# Reviewing minibinder mutations against a Granulicella AraC family regulator

The target was an AraC family transcriptional regulator from Granulicella, possibly a single domain of it.

Target sequence: MRELLGRERQRRARNRPAVRAGREARVSNAVQDVRAFTVLGLAARASNAAPEAIGALWGQVYAAGGAQSIAARLDDTIYSVYCEYEGDHTNPYTVVIGCAVAPDAATFEGMRKIHVDAGRFAVFPATGELPQSVMAAWAEVWRTPLERRYQADFERYENNSSATIYVGVQ

Starting minibinder: MSIYEKLGIDPNSEVDMAIFFGVSTAAPKADHKELGPDATDEELEEIVRRYFKKVKEALEEQRAQ

A model of the two together, with the target as the first chain:
Amino acid sequence: MRELLGRERQRRARNRPAVRAGREARVSNAVQDVRAFTVLGLAARASNAAPEAIGALWGQVYAAGGAQSIAARLDDTIYSVYCEYEGDHTNPYTVVIGCAVAPDAATFEGMRKIHVDAGRFAVFPATGELPQSVMAAWAEVWRTPLERRYQADFERYENNSSATIYVGVQ
Amino acid sequence: MSIYEKLGIDPNSEVDMAIFFGVSTAAPKADHKELGPDATDEELEEIVRRYFKKVKEALEEQRAQ
Repeated sequence: MRELLGRERQRRARNRPAVRAGREARVSNAVQDVRAFTVLGLAARASNAAPEAIGALWGQVYAAGGAQSIAARLDDTIYSVYCEYEGDHTNPYTVVIGCAVAPDAATFEGMRKIHVDAGRFAVFPATGELPQSVMAAWAEVWRTPLERRYQADFERYENNSSATIYVGVQ
Repeated sequence: MSIYEKLGIDPNSEVDMAIFFGVSTAAPKADHKELGPDATDEELEEIVRRYFKKVKEALEEQRAQ
């Protein structure tokens, strides 16, 4: 946990790339083909209007032992999966926070197993100190016109200052 | 003073740190004007503090059931 959050938020200069109006009409995040995978973790119903449930879910995940609570995990990478949208991002959805597992891994009491379909994802890297880099990456998502698919979106957390947001697109 | 002390977060509590992480990463999704691409560090900290406090209060109410 502490490795994900760092010890102290670093002072960050507000250094924006020079935007040349009219020369870069479209942006700028890569789109990748992502293979299907399965996450096992704790889940909660949430909405963008009241993100408290996401904070509480992260707290519950780490109260349970984080990745160590998932014996079937393929590795220690933590995923936060946004799924089961009632429509688009303005509607309720489910969040699952956990680890990748084999598709046929057993589901344990109190946990959800969620399948992320193979598809195309717009990729937003979040390099630098967490959580600030992920906050900035989500801000970039909101600035980017995307044809979102709304099957699943996810954050992939490595064990350092590197995270990546994947947004499902058509 | 650390950012955690400023926000009332116990940096030695894995649960507090996880809640802080969760509200911090979720705050930009809340479609708040303050969280646009030009949000200042102070604006982001205030949003995070507000949501962290809401989570802690909700957990206390749940336990007091």

Every structure and binding outcome here was predicted by computation, and none was measured.

## E14I, M17V and A39E

The first mutant changed binder E14 and M17 in helix 2 and A39 in a loop. E14 had grazed target M1 and Y62, M17 had rested on target L5, and A39 had brushed target R14. When the three mutations were modeled, the complex was about as stable as the starting design, which remained the baseline. I14 settled against target M1 and Y62, V17 touched M1 and L5, and E39 found no steady partner. The added hydrophobic contact brought no net gain.

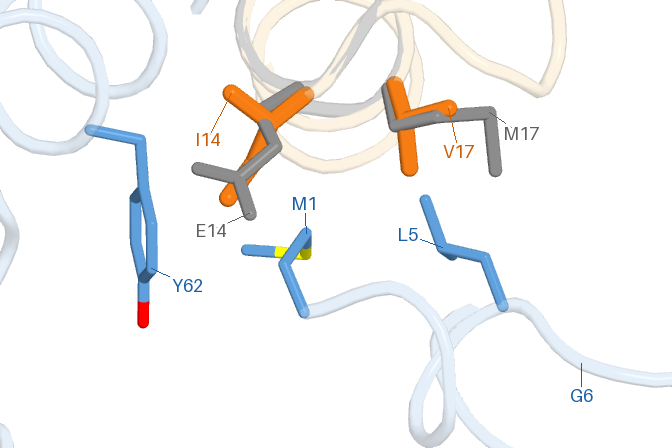
E14I and M17V near target M1, L5 and Y62, with old side chains in gray, new ones in orange and target residues in blue. The close-ups each come from a single predicted structure, whose polar contacts are dashed; the discussion ignores those that don't recur across predictions.

## V23S

Binder V23, in helix 2, had lightly touched target G55. With V23S, predicted binding came out weaker than for the baseline. The mutant could not be placed reliably on the target. So faint a contact hardly explains this, though serine may have supported the helix less well.

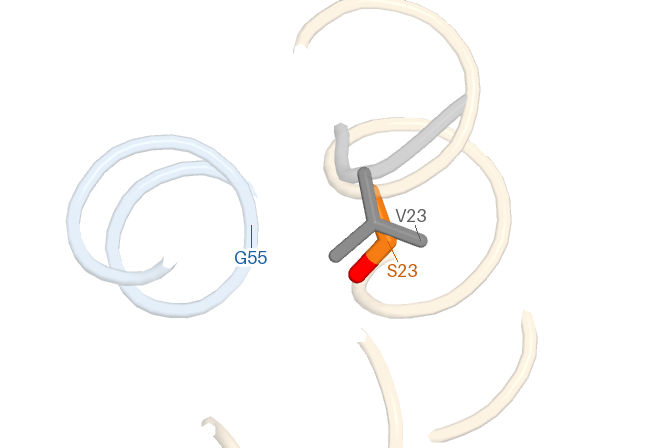
V23S beside target G55.

## A26V

Binder A26, further along helix 2, had sat against target I54. The model suggested that A26V left affinity lower than before. No dependable binding arrangement emerged. Valine branches close to the backbone and may have been awkward in this helical position.

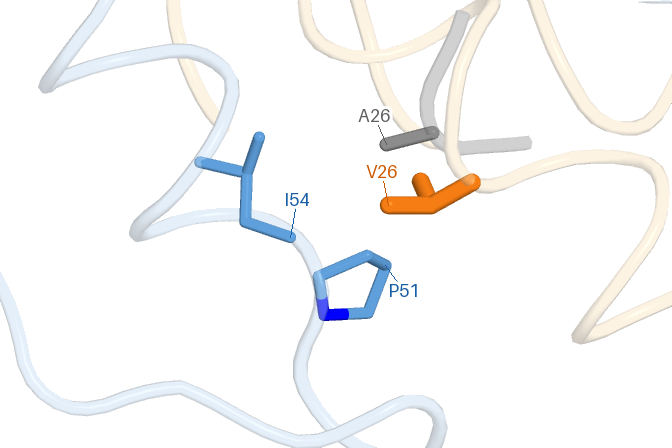
A26V near target P51 and I54.

## K29N

Binder K29, at the end of helix 2, had lain against target N48, Y82, W138 and W142 and hydrogen-bonded to Y82. When K29N was modeled, stability was essentially unaffected, and the baseline was kept. The binder shifted, N29 only skimmed the two tryptophans, and binder P28 lost target W138. The contacts do not explain why these losses cost so little.

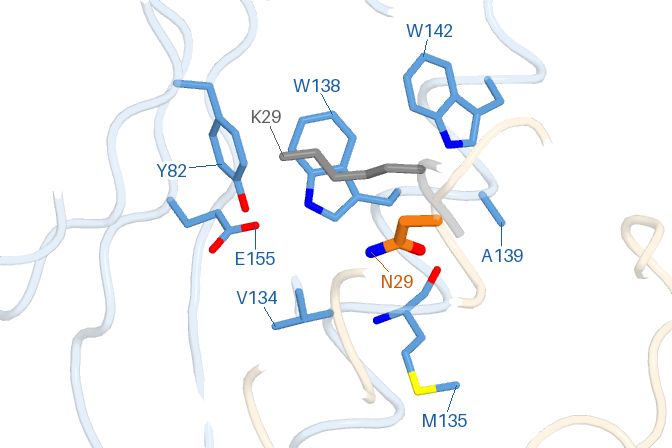
K29N among target Y82, W138 and W142.

## I19K, A26Y and A39M

In helix 2, binder I19 had brushed target G55 and G59, and A26 had met target I54. Loop residue A39 had grazed target R14. With all three replaced, computed binding was weaker than for the baseline, and the binder's placement became uncertain. A charge beside the glycines or a bulky ring beside I54 could have been responsible, but neither was tested alone.

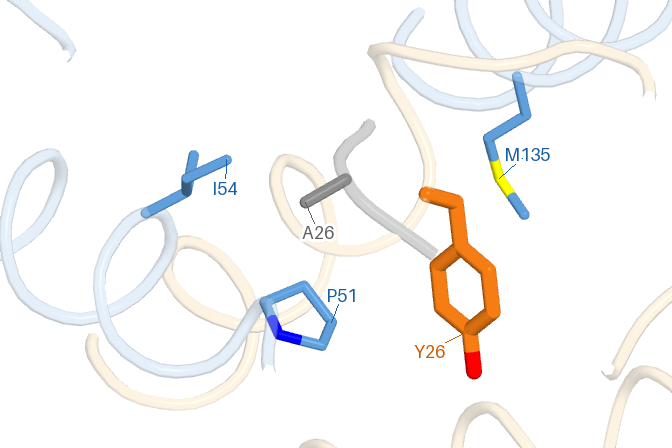
A26Y near target P51, I54 and M135, with the mutant laid onto the earlier design's pose.

## G22M, P37G and D38E

Binder G22, in helix 2, had lain in light contact with target I54, G55 and W58. In the loop, binder P37 had rested on target R143, and D38 had skimmed R14. The model suggested that this trio lowered affinity, and it gave no trustworthy complex. Methionine may have crowded the target helix, or losing proline may have loosened the loop.

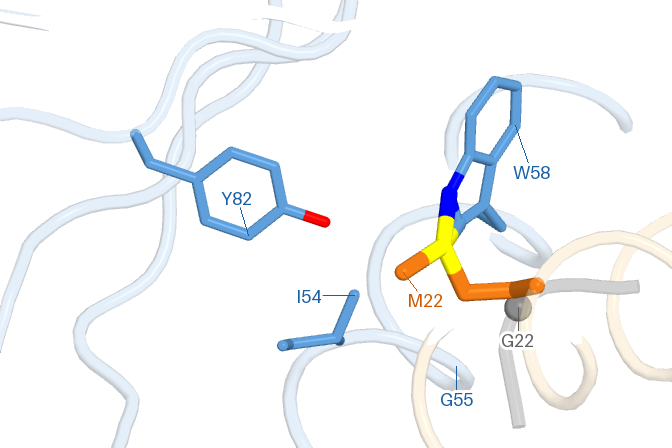
G22M facing target I54, G55, W58 and Y82.

## G22V

This mutant changed only binder G22, opposite target I54, G55 and W58. When G22V was modeled, the complex was destabilized, with no well-defined placement. Together with the methionine mutant, this suggested that the helices approached too closely here for a sizable side chain.

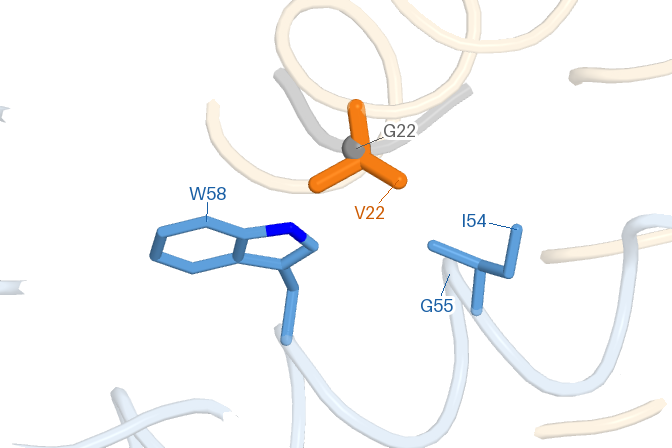
G22V facing target I54, G55 and W58.

## I19L

Binder I19, which had brushed target G55 and G59, became its isomer leucine. With I19L, predicted binding came out weaker than for the baseline, and the docking was unreliable. Hydrophobicity alone was apparently not enough. Shape may have mattered over this flat glycine surface, though the light contacts leave that uncertain.

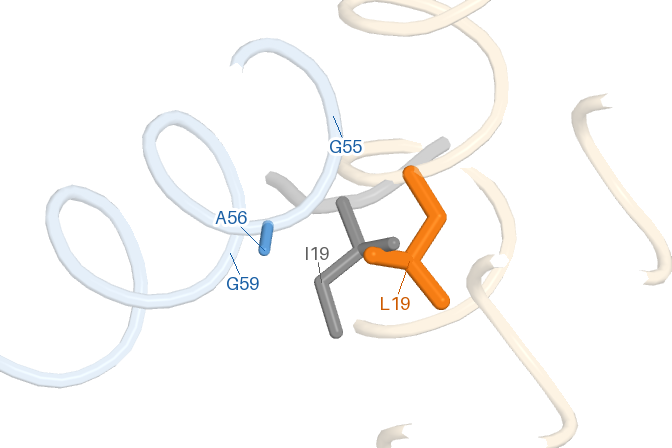
I19L over target G55, A56 and G59.

## Y4F, F20R and F21A

Binder Y4, in helix 1, had touched target R7 and hydrogen-bonded to the backbone of G6. In helix 2, F20 had covered target P131, while F21 had nestled among target L5, W58, L130, P131 and Y157. The model suggested that these mutations reduced affinity, and no convincing complex formed. Removing the ring at 21 was a plausible cause, but the lost hydroxyl and new charge could also have contributed.

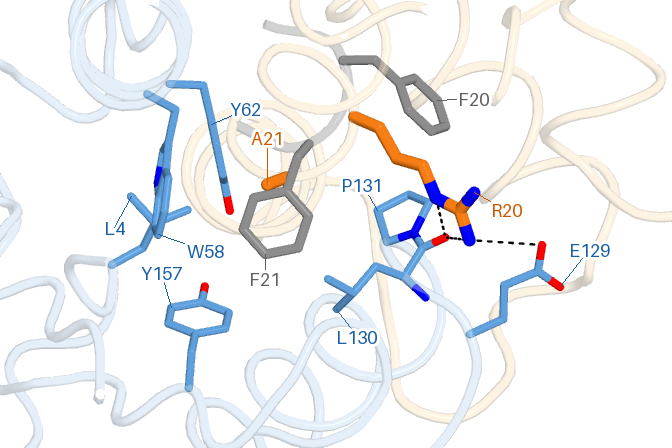
F21A and F20R near target W58, L130, P131 and Y157.

## A30I

Binder A30, in the loop after helix 2, had leaned on target P51. When A30I was modeled, stability was about the same, so the baseline stood. The binder moved and I30 still met P51, suggesting that extra bulk was tolerated but found nothing new to grip.

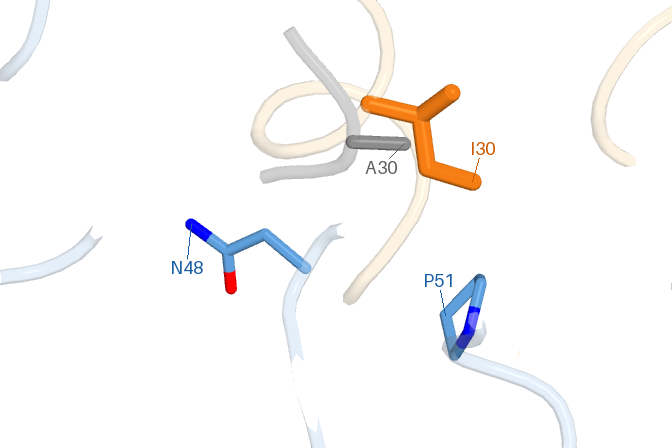
A30I near target N48 and P51.

## A18S

Binder A18, in helix 2, had tucked against target W58 and Y62. With A18S, computed binding was weaker than for the baseline, and the mutant had no reliable position. A hydroxyl probably suited this aromatic surface less well than a plain methyl group.

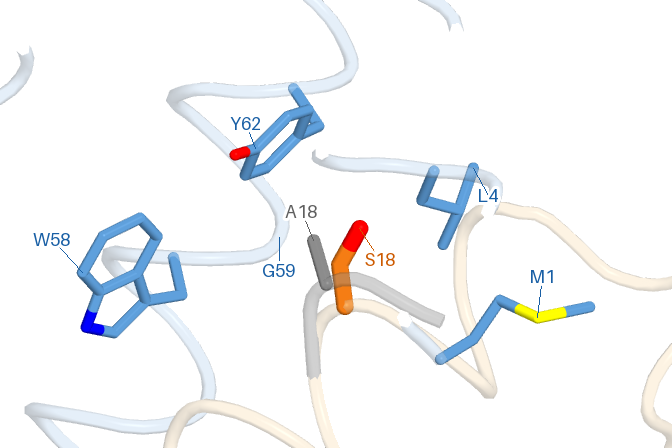
A18S against target W58 and Y62.

## P28F

Binder P28, late in helix 2, had touched target M135 and W138, with a backbone hydrogen bond to W142. The model suggested that P28F raised affinity, and this mutant became the baseline.

F28 kept only M135 as the binder repositioned. Binder T25, A30 and L59 gained target P131, N48 and G59, respectively. Binder K29 lost its hydrogen bond to target Y82, A30 left P51, and K54 stopped pressing against E52. The benefit may have come from reseating the binder, or from relieving a proline's strain on the helix.

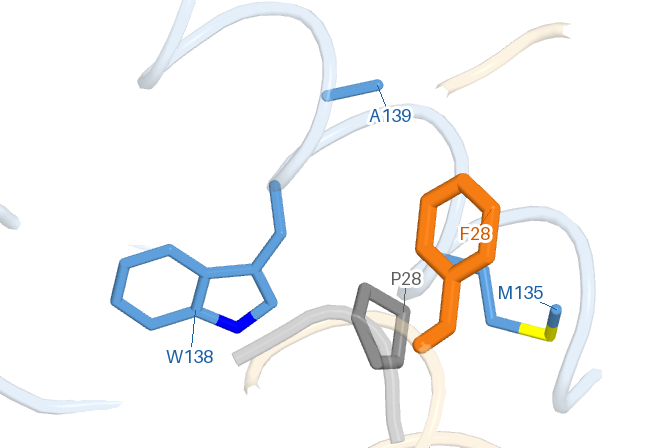
P28F near target M135, W138 and A139.

## F21H, A27F and F52Y

In the new baseline, binder F21 had contacted target W58, L130, P131, V134 and Y157, and A27, also in helix 2, had touched target P51. Binder F52, in helix 3, had no steady target contact. When the three mutations were modeled, the complex was greatly stabilized, and all were carried forward.

H21 stayed against target W58 and Y157 and hydrogen-bonded to the latter. F27 lay on P51, while Y52 remained off the interface. The binder shifted: its I19, S24 and D31 gained target G55, M135 and W142, while its T25, L44 and Y51 lost P131, M135 and P51. A polar ring matching the tyrosine and a broad ring covering the proline were both plausible benefits, but no mutation was isolated.

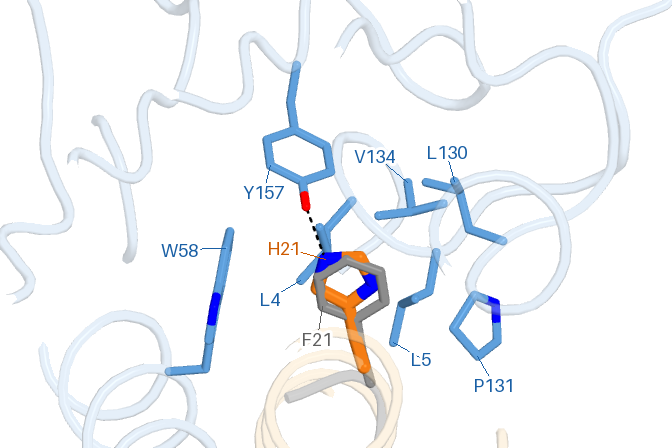
F21H among target W58, L130, P131, V134 and Y157.

## Q62W

Binder Q62, near the end of helix 3, had made no lasting target contact. With Q62W, predicted binding came out stronger than for the baseline, and the mutation was kept. W62 spread across target G59, Q60 and A63, while a shift drew binder K54 out of close packing with target E52. The small glycine and alanine probably left a shallow surface that a flat indole could cover.

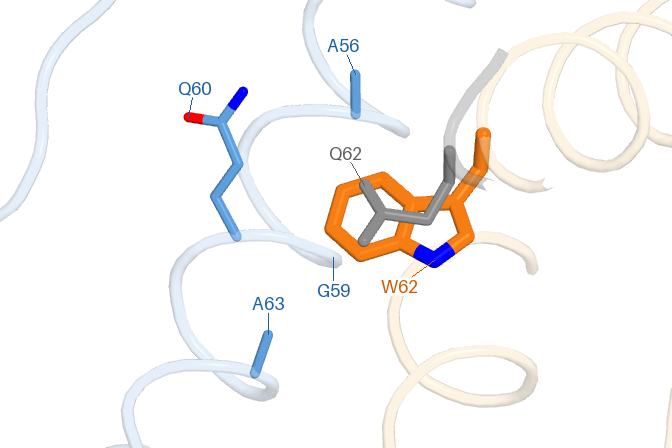
Q62W over target G59, Q60 and A63.

## A26M, A30G and D31Q

Binder A26 had by now touched target P51 and I54. In the adjoining loop, A30 had met target N48 and made a backbone hydrogen bond to W142, on which binder D31 also rested. The model suggested that these mutations left affinity far lower than before.

M26 reached further, adding target Y82 and Y93, but G30 only grazed N48 and Q31 had no steady partner. In the shifted complex, binder K54 regained target E52 and Y51 lost M135. Either the loosened loop or displacement by methionine could have outweighed the new contacts.

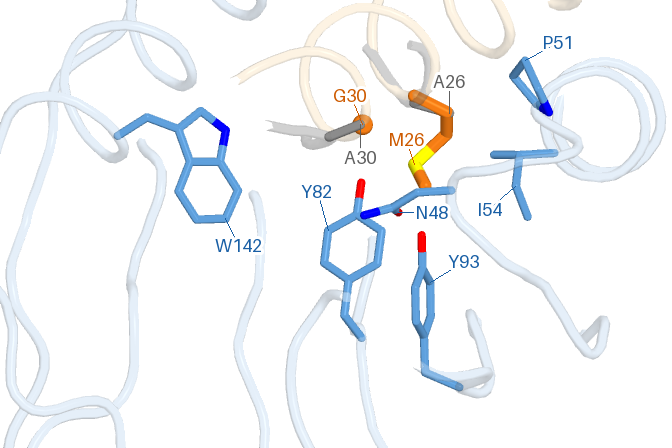
A26M and A30G near target N48, P51, I54, Y82, Y93 and W142.

## A18T

Binder A18 had remained against target W58 and Y62. When A18T was modeled, the complex was severely destabilized and could not be placed with confidence. Threonine, like serine, added both size and a hydroxyl, so the site probably favored a small nonpolar residue.

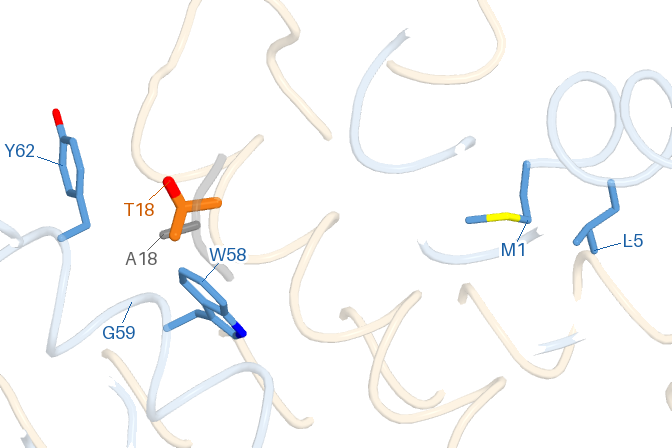
A18T against target W58 and Y62.

## A58F

Binder A58, in helix 3, had rested against target E52. With A58F, computed binding was far weaker than for the baseline. F58 met target A56 instead, and the binder moved. Its T25, Y51 and V55 gained target P131, P51 and E52, but I19 lost G55, S24 lost M135, and A30 lost its hydrogen bond to W142. The ring may have levered the binder out of its seat.

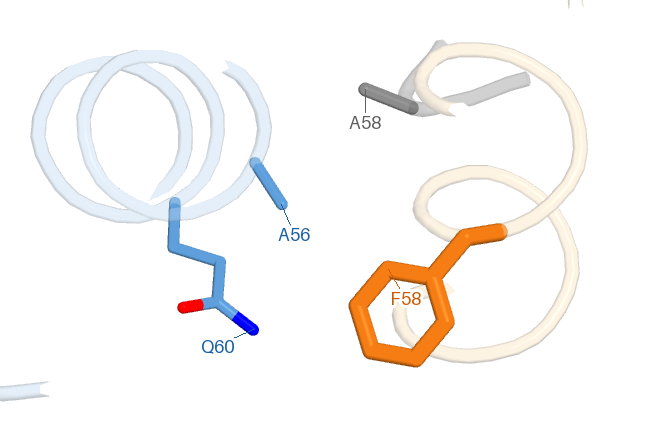
A58F near target A56 and Q60, with the old binder laid onto the new pose.

## The final design and what the target favored

The best design was the Q62W mutant, which also carried P28F, F21H, A27F and F52Y. It was predicted to bind far better than the starting design, with a confidently modeled interface.

Final minibinder: MSIYEKLGIDPNSEVDMAIFHGVSTAFFKADHKELGPDATDEELEEIVRRYYKKVKEALEEWRAQ

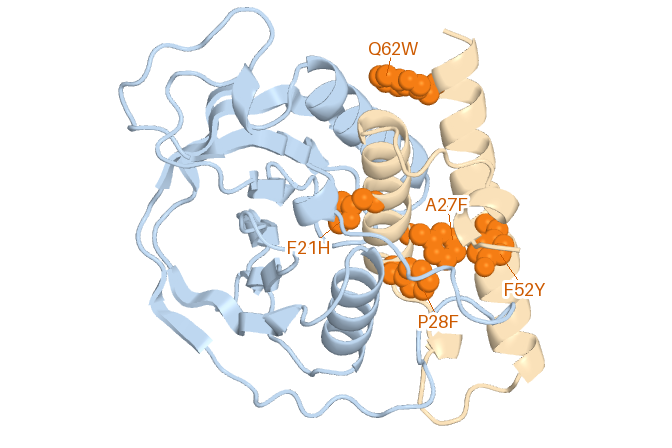
The whole final complex, with the target in pale blue, the binder in pale orange and side chains that differ from the start as orange spheres.

Binder helix 2 carried most of the interface. The predictions favored small residues where it approached the target helix: alanine at 18 against W58 and Y62, glycine at 22, and alanine at 26 against P51 and I54. They also favored retaining binder I19 over target G55 and G59, along with V23.

Rings were favored where there was surface to cover, with binder F28 on target M135 and W62 across G59, Q60 and A63. Binder H21, hydrogen-bonded to target Y157, and F27, on P51, were supported only as a set with Y52. Binder residues 29 to 31 held the region around target N48 and W142, although K29N and A30I were tolerated in the starting design.

The predictions argued against hydroxyls at binder position 18, added bulk at 22 or 26, and a large ring at 58. Extra contacts from one side chain were no guarantee of improvement, since the rest of the binder could lose its hold in accommodating them.